Client: The target is bacterial dihydrofolate reductase: MTRAPLAIVVAIGDGGVIGINGELPWRIPEDMRHFKSVTMGHAIVMGRKTFESIGKPLPGRRNVVVSRSPSFSAPGCDVVASFEEAVALARQTDDEPRIIGGSSIYEAALPVATRIFLTEVHRKLEGDTFFPAFDRSEWREVDRRKGESEGVEFVALER

The starting minibinder is: EEEEITLASLYTFLYFRGAPPVRIDEGGNILYDDDGKKYKVDPKNKDEFKKMYEEAKEIAEED

A model of the two together, with the target as the first chain:
């Protein structure tokens, strides 16, 4: 009822897998297009490790990186010390910021998020990084679209 | 030192950033010239690397 809009963007494989060795465990160009579509023009909030994986700010989006390290530098990004500060900063220019990971940032976002742009990847894949457990019964599925890729569905969850 | 890039690393890179400029050196290695980084490519993966790059470029151009 009183939560301010905040969206999580995530692709999840069987068993909750979101990554392996700092990499995506699948190659699904359709999901690459979906990620661009749901993040373009928005503020994106990420952890330091996720930013280090991409190496530079994503164009067309306000990049906000959470790091407590005073020596961490991310030219072209806004760097803040906490998730809460990141969201507050993002909301100065975006009514519904996008949370793009990694797992610790997703964990911080889940109690306060109001929407999840979820890509379900119905494939068994090895992984070492997982999306945090959450109570899916709290969420209303408002859209579901079968992708062209094997086992892929794009789901929108709201609350 | 030379960094070897795997297919999974290339896909992850392209997923977030799109298709930066690419150059192929005399040894057949794929070099990303987005920020001066250079990558060694396992010769067995060169064709698949190129395919993945062209797909990402097409997606990026769909603006």
């Amino acid at each position: 009822m009183t939560r301010a809009p905040l969206a999580i963007v995530v692709a999840i494989g069987d068993g909750g897998v979101i990554g392996i060795n700092g990499e995506l465990p699948w190659r699904i160009p359709e999901d690459m297009r979906h990620f661009k579509s749901v993040t373009m023009g928005h503020a994106i909030v990420m952890g330091r490790k996720t930013f280090e994986s991409i190496g530079k700010p994503l164009p067309g989006r306000r990049n906000v990186v959470v790091s407590r390290s005073p020596s961490f530098s991310a030219p072209g990004c806004d760097v803040v010390a906490s998730f809460e500060e990141a969201v507050a900063l993002a909301r100065q220019t975006d009514d519904e910021p996008r949370i793009i990971g990694g797992s610790s940032i997703y964990e911080a976002a889940l109690p306060v998020a109001t929407r999840i742009f979820l890509t379900e990847v119905h494939r068994k894949l090895e992984g070492d990084t997982f999306f945090p457990a959450f109570d899916r019964s709290e969420w209303r599925e408002v859209d579901r679209r079968k992708g062209e890729s094997e086992g892929v569905e794009f789901v929108a969850l709201e609350r | 030192e030379e960094e070897e890039i795997t297919l999974a690393s290339l896909y992850t890179f392209l997923y977030f950033r799109g298709a930066p400029p690419v150059r192929i050196d005399e040894g057949g290695n794929i070099l990303y010239d987005d920020d001066g980084k250079k990558y060694k490519v396992d010769p067995k993966n060169k064709d698949e690397f190129k395919k993945m790059y062209e797909e990402a470029k097409e997606i990026a151009e769909e603006d």

Consultant: All the structures and binding outcomes here come from computational prediction, not from measurement.

Client: What happens with L7->Q in the binder?

Consultant: Predicted binding is reduced. A leucine in the first helix becomes polar, but neither design has a reliable placement on the target, so contacts cannot explain the difference. The start remains the running best.

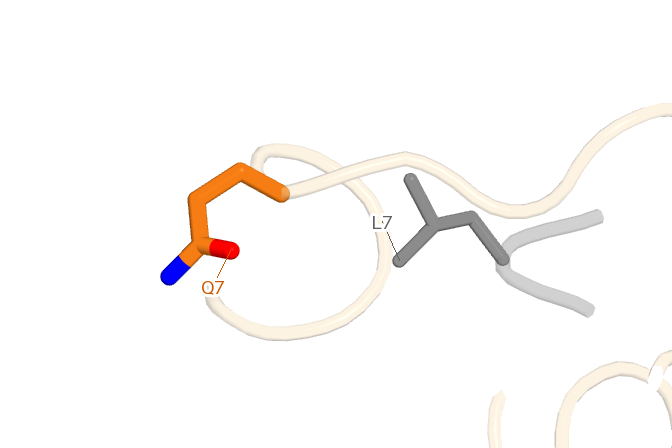
Binder replacement L7->Q, with the old side chain in gray and the new in orange; target residues, blue in these close-ups, are too distant to appear here. Dashes in these pictures mark polar contacts in a single prediction; the text follows the consensus of the predictions, so the two can differ.

Client: And V22->L?

Consultant: The modelled interface improves, and this variant becomes the running best. The binder now adopts a definite position, although its loop residue L22 makes no consistent target contact. The longer side chain may help indirectly, by supporting the binder's fold.

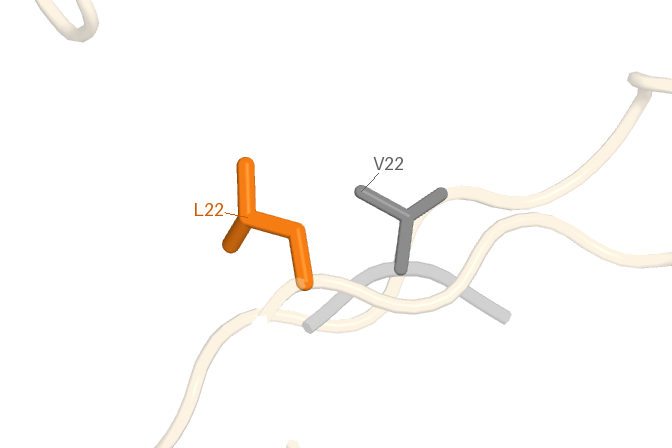
Binder replacement V22->L, with no target residue near enough to show.

Client: With L22 in place, what does E3->V do?

Consultant: Predicted binding is essentially unchanged, so E3 stays. Neither glutamate nor valine at this loop position keeps in touch with the target, which may be why the charge matters little.

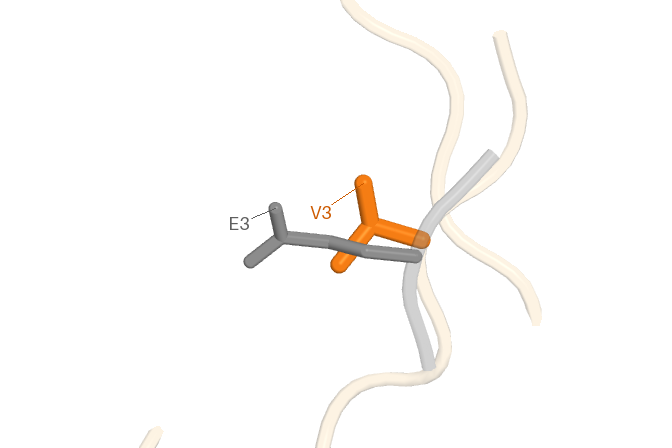
Binder replacement E3->V, with no target residue nearby.

Client: What about L22->P?

Consultant: This variant is predicted to bind far more weakly, and its placement becomes uncertain. Leucine has no lasting target contact to lose, so proline's restricted backbone may instead disturb the shape of the binder's loop.

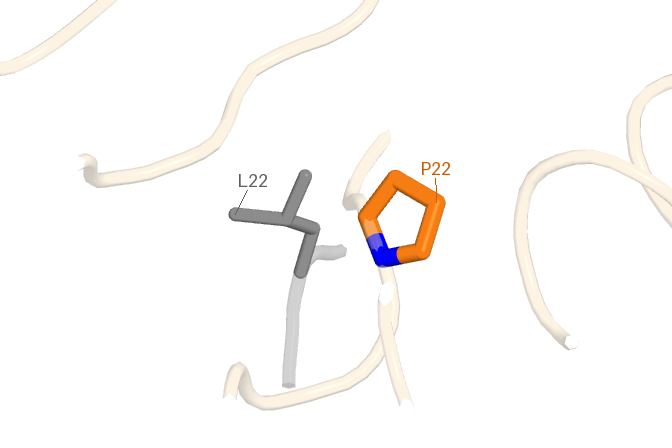
Binder replacement L22->P, with no target residue in range.

Client: How does F16->L fare?

Consultant: The modelled interface deteriorates sharply. F16, in the binder's first helix, rests against a hydrophobic patch formed by target F35, I54 and L58. With leucine, no dependable binding arrangement emerges. It is also hydrophobic, but probably cannot cover the patch as the broad ring does.

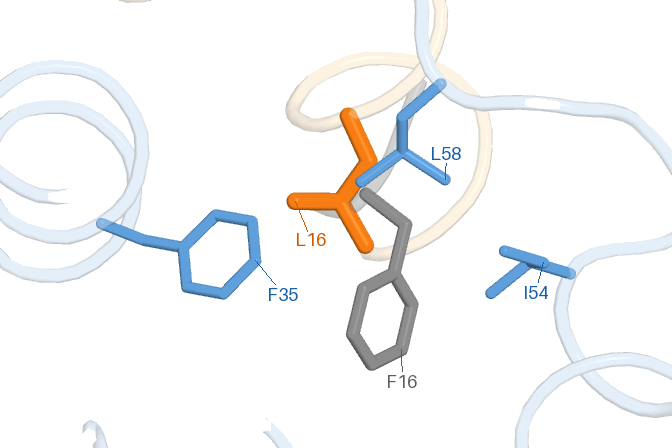
Binder replacement F16->L beside target F35, I54 and L58.

Client: What does E55->A do in the second helix?

Consultant: It is predicted to destabilize the complex greatly. Binder E55 lies against target P29, whereas the alanine variant has no settled placement. Glutamate's carbon stem may supply packing that alanine is too short to offer, though the lost charge could matter too.

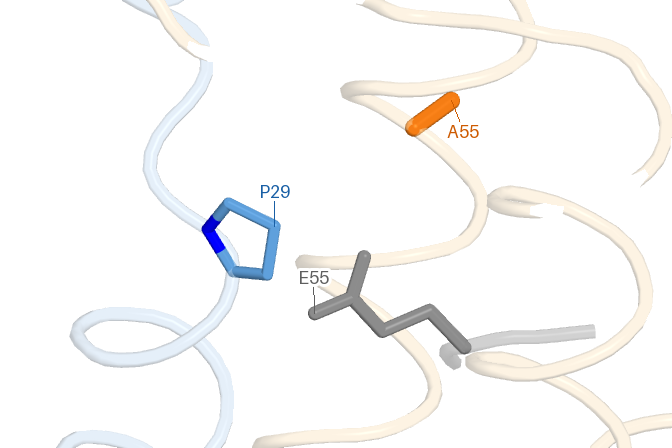
Binder replacement E55->A beside target P29.

Client: And E61->Y, further along that helix?

Consultant: Predicted binding is much reduced. Binder E61 only grazes target K36, so that contact hardly explains why the variant cannot be reliably positioned. The bulky ring or the missing negative charge might be responsible.

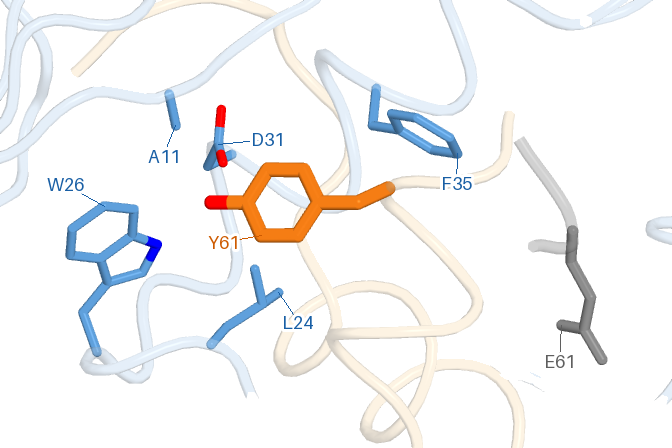
Binder replacement E61->Y with target A11, L24, W26, D31 and F35.

Client: What comes of Y15->Q?

Consultant: The variant is predicted to bind much more weakly. Y15, in the binder's first helix, nestles among target L24, D31, M32 and F35 and hydrogen bonds to D31. Glutamine can form hydrogen bonds too, yet yields no trustworthy arrangement, suggesting that the ring's reach and packing matter.

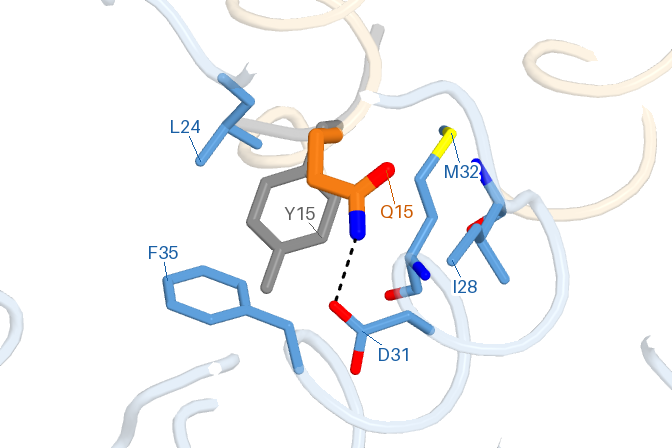
Binder replacement Y15->Q among target L24, I28, D31, M32 and F35.

Client: How about I59->L?

Consultant: The modelled interface deteriorates severely. From the second helix, binder I59 presses against target P29, M32 and R33, while its backbone hydrogen bonds to target K36. Leucine leaves the docking uncertain. The two side chains are equal in size, so the fit may depend on where they branch.

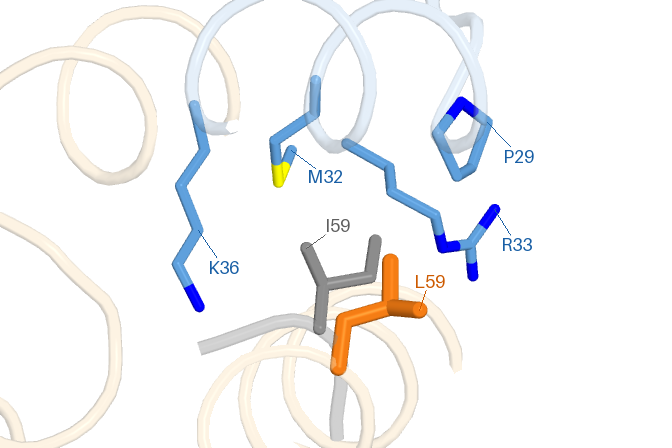
Binder replacement I59->L beside target P29, M32, R33 and K36.

Client: What does L22->I give?

Consultant: Predicted binding is reduced, and L22 stays. Neither residue holds a contact with the target. Leucine outperforms valine, proline and isoleucine here, perhaps because all three constrain the binder's loop close to its backbone.

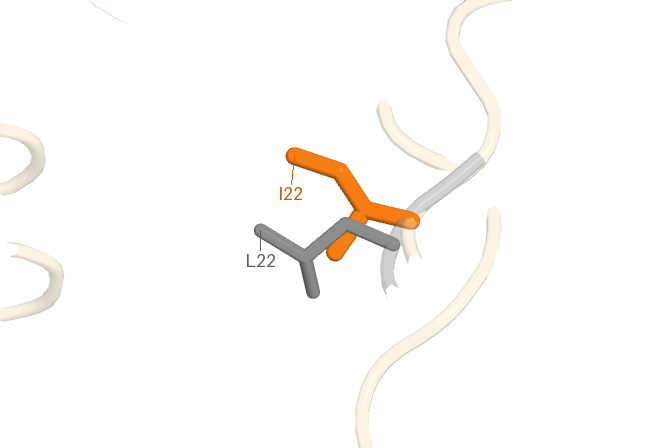
Binder replacement L22->I, with no target residue close by.

Client: And G28->K, in a binder loop?

Consultant: This variant is predicted to bind more tightly and becomes the running best, carrying L22 and K28. Neither glycine nor lysine steadily touches the target. Elsewhere, binder L14 loses its packing against target M32, and binder E48 its salt bridge with target R27. The contacts do not account for the gain.

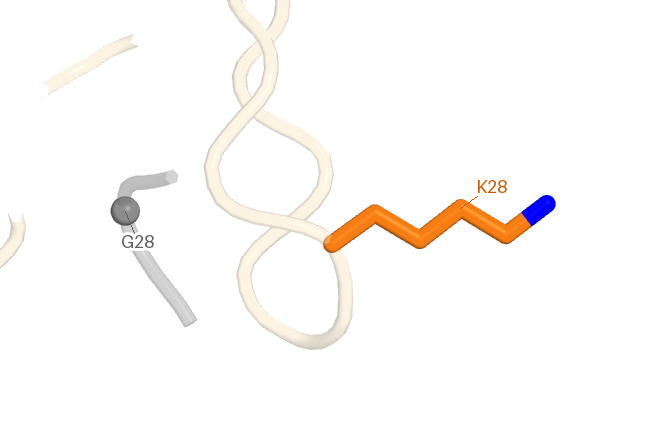
Binder replacement G28->K, with no target residue near enough to show.

Client: On that background, what does Y11->K do?

Consultant: It is predicted to destabilize the complex severely. Y11, in the binder's first helix, sits against target L24, W26, R27, I28 and M32 and hydrogen bonds to the backbone of I28. The lysine variant finds no clear placement, plausibly because a flexible, charged chain suits this largely nonpolar surface poorly, especially near the positive R27.

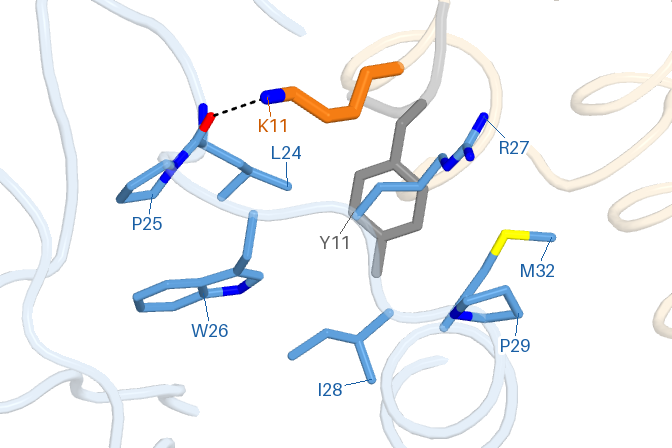
Binder replacement Y11->K among target L24, W26, R27, I28 and M32.

Client: What happens with Y15->L?

Consultant: Predicted binding is greatly reduced, and the binder's position is no longer well defined. Leucine could in principle pack with target L24, M32 and F35, but it is shorter than tyrosine and cannot replace the hydrogen bond to target D31. Hydrophobicity alone seems insufficient.

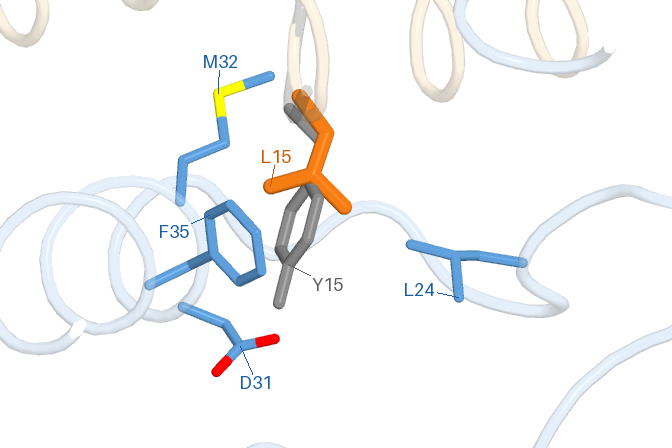
Binder replacement Y15->L beside target L24, D31, M32 and F35.

Client: And A19->P?

Consultant: The modelled interface deteriorates, so A19 stays. This loop position has no persistent target contact with either residue, but binder A56 loses its packing against target M32. A stiffer loop may shift how the second helix sits.

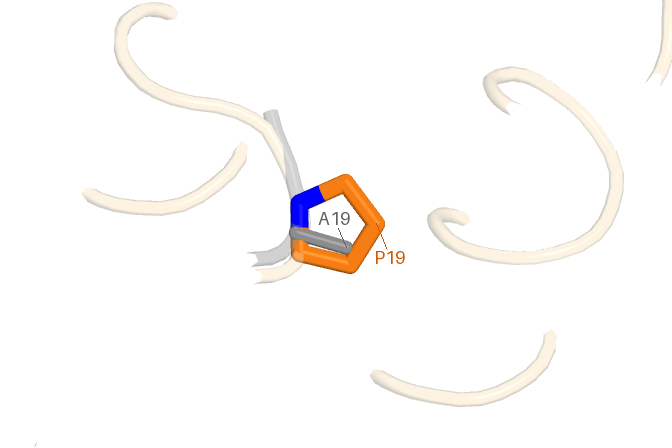
Binder replacement A19->P, with no target residue in range.

Client: How does Y11->F fare?

Consultant: Predicted binding is improved, and F11 joins L22 and K28 in the running best. The ring retains its contacts with target L24, W26, R27, I28 and M32 and adds P29, while the hydrogen bond to the I28 backbone disappears. Together with the lysine variant, this suggests that the site rewards ring packing and does not need the hydroxyl.

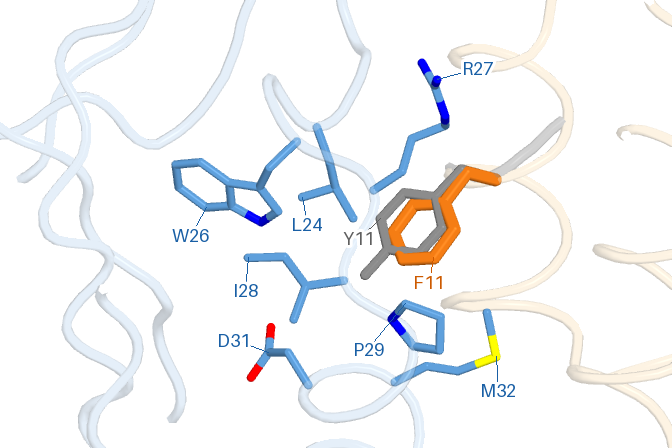
Binder replacement Y11->F among target L24, W26, R27, I28, P29, D31 and M32.

Client: What about Y15->I?

Consultant: This variant is predicted to bind far more weakly, so Y15 stays. Tyrosine's packing and its hydrogen bond to target D31 give way to an uncertain placement. Like glutamine and leucine, isoleucine lacks the combination of a ring and a polar tip, though these variants do not separate the value of each.

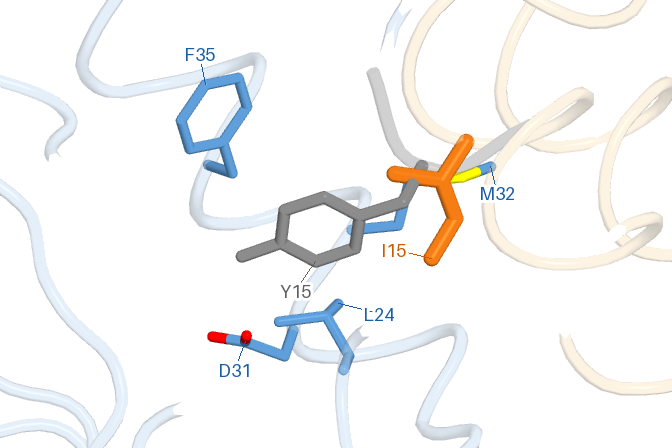
Binder replacement Y15->I beside target L24, D31, M32 and F35.

Client: Which design is best overall?

Consultant: The one carrying V22->L, G28->K and Y11->F: EEEEITLASLFTFLYFRGAPPLRIDEGKNILYDDDGKKYKVDPKNKDEFKKMYEEAKEIAEED

It is predicted to bind far more tightly than the start, with a confidently modelled interface.

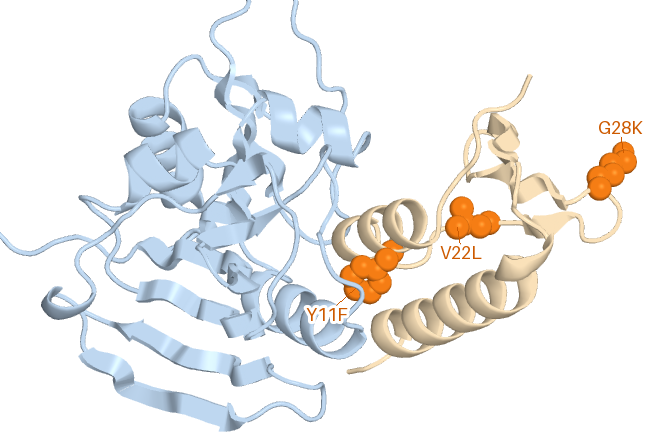
The final complex, with the target in pale blue, the binder in pale orange and the side chains that differ from the start as orange spheres.

Client: What does this target want from a binder?

Consultant: The predictions favor aromatic residues along the binder's first helix: F11 against the target stretch from L24 to M32, Y15 packing nearby and hydrogen bonding to target D31, and F16 covering target F35, I54 and L58. In the second helix, they favor the long E55 side chain against target P29 and the branched I59 against target P29, M32 and R33.

Acidic loop residues add modelled salt bridges: binder D34 and D35 with target K56, binder E62 with target R33, and binder D63 with target K36. No variant tests their contribution. Away from the interface, the predictions prefer binder L22 and K28.

They disfavor smaller or nonaromatic substitutes for the binder's interface rings, apart from tyrosine to phenylalanine at position 11. They also count against glutamine at 7, proline at 19 or 22, alanine at 55, tyrosine at 61, and even swapping leucine and isoleucine at 22 or 59.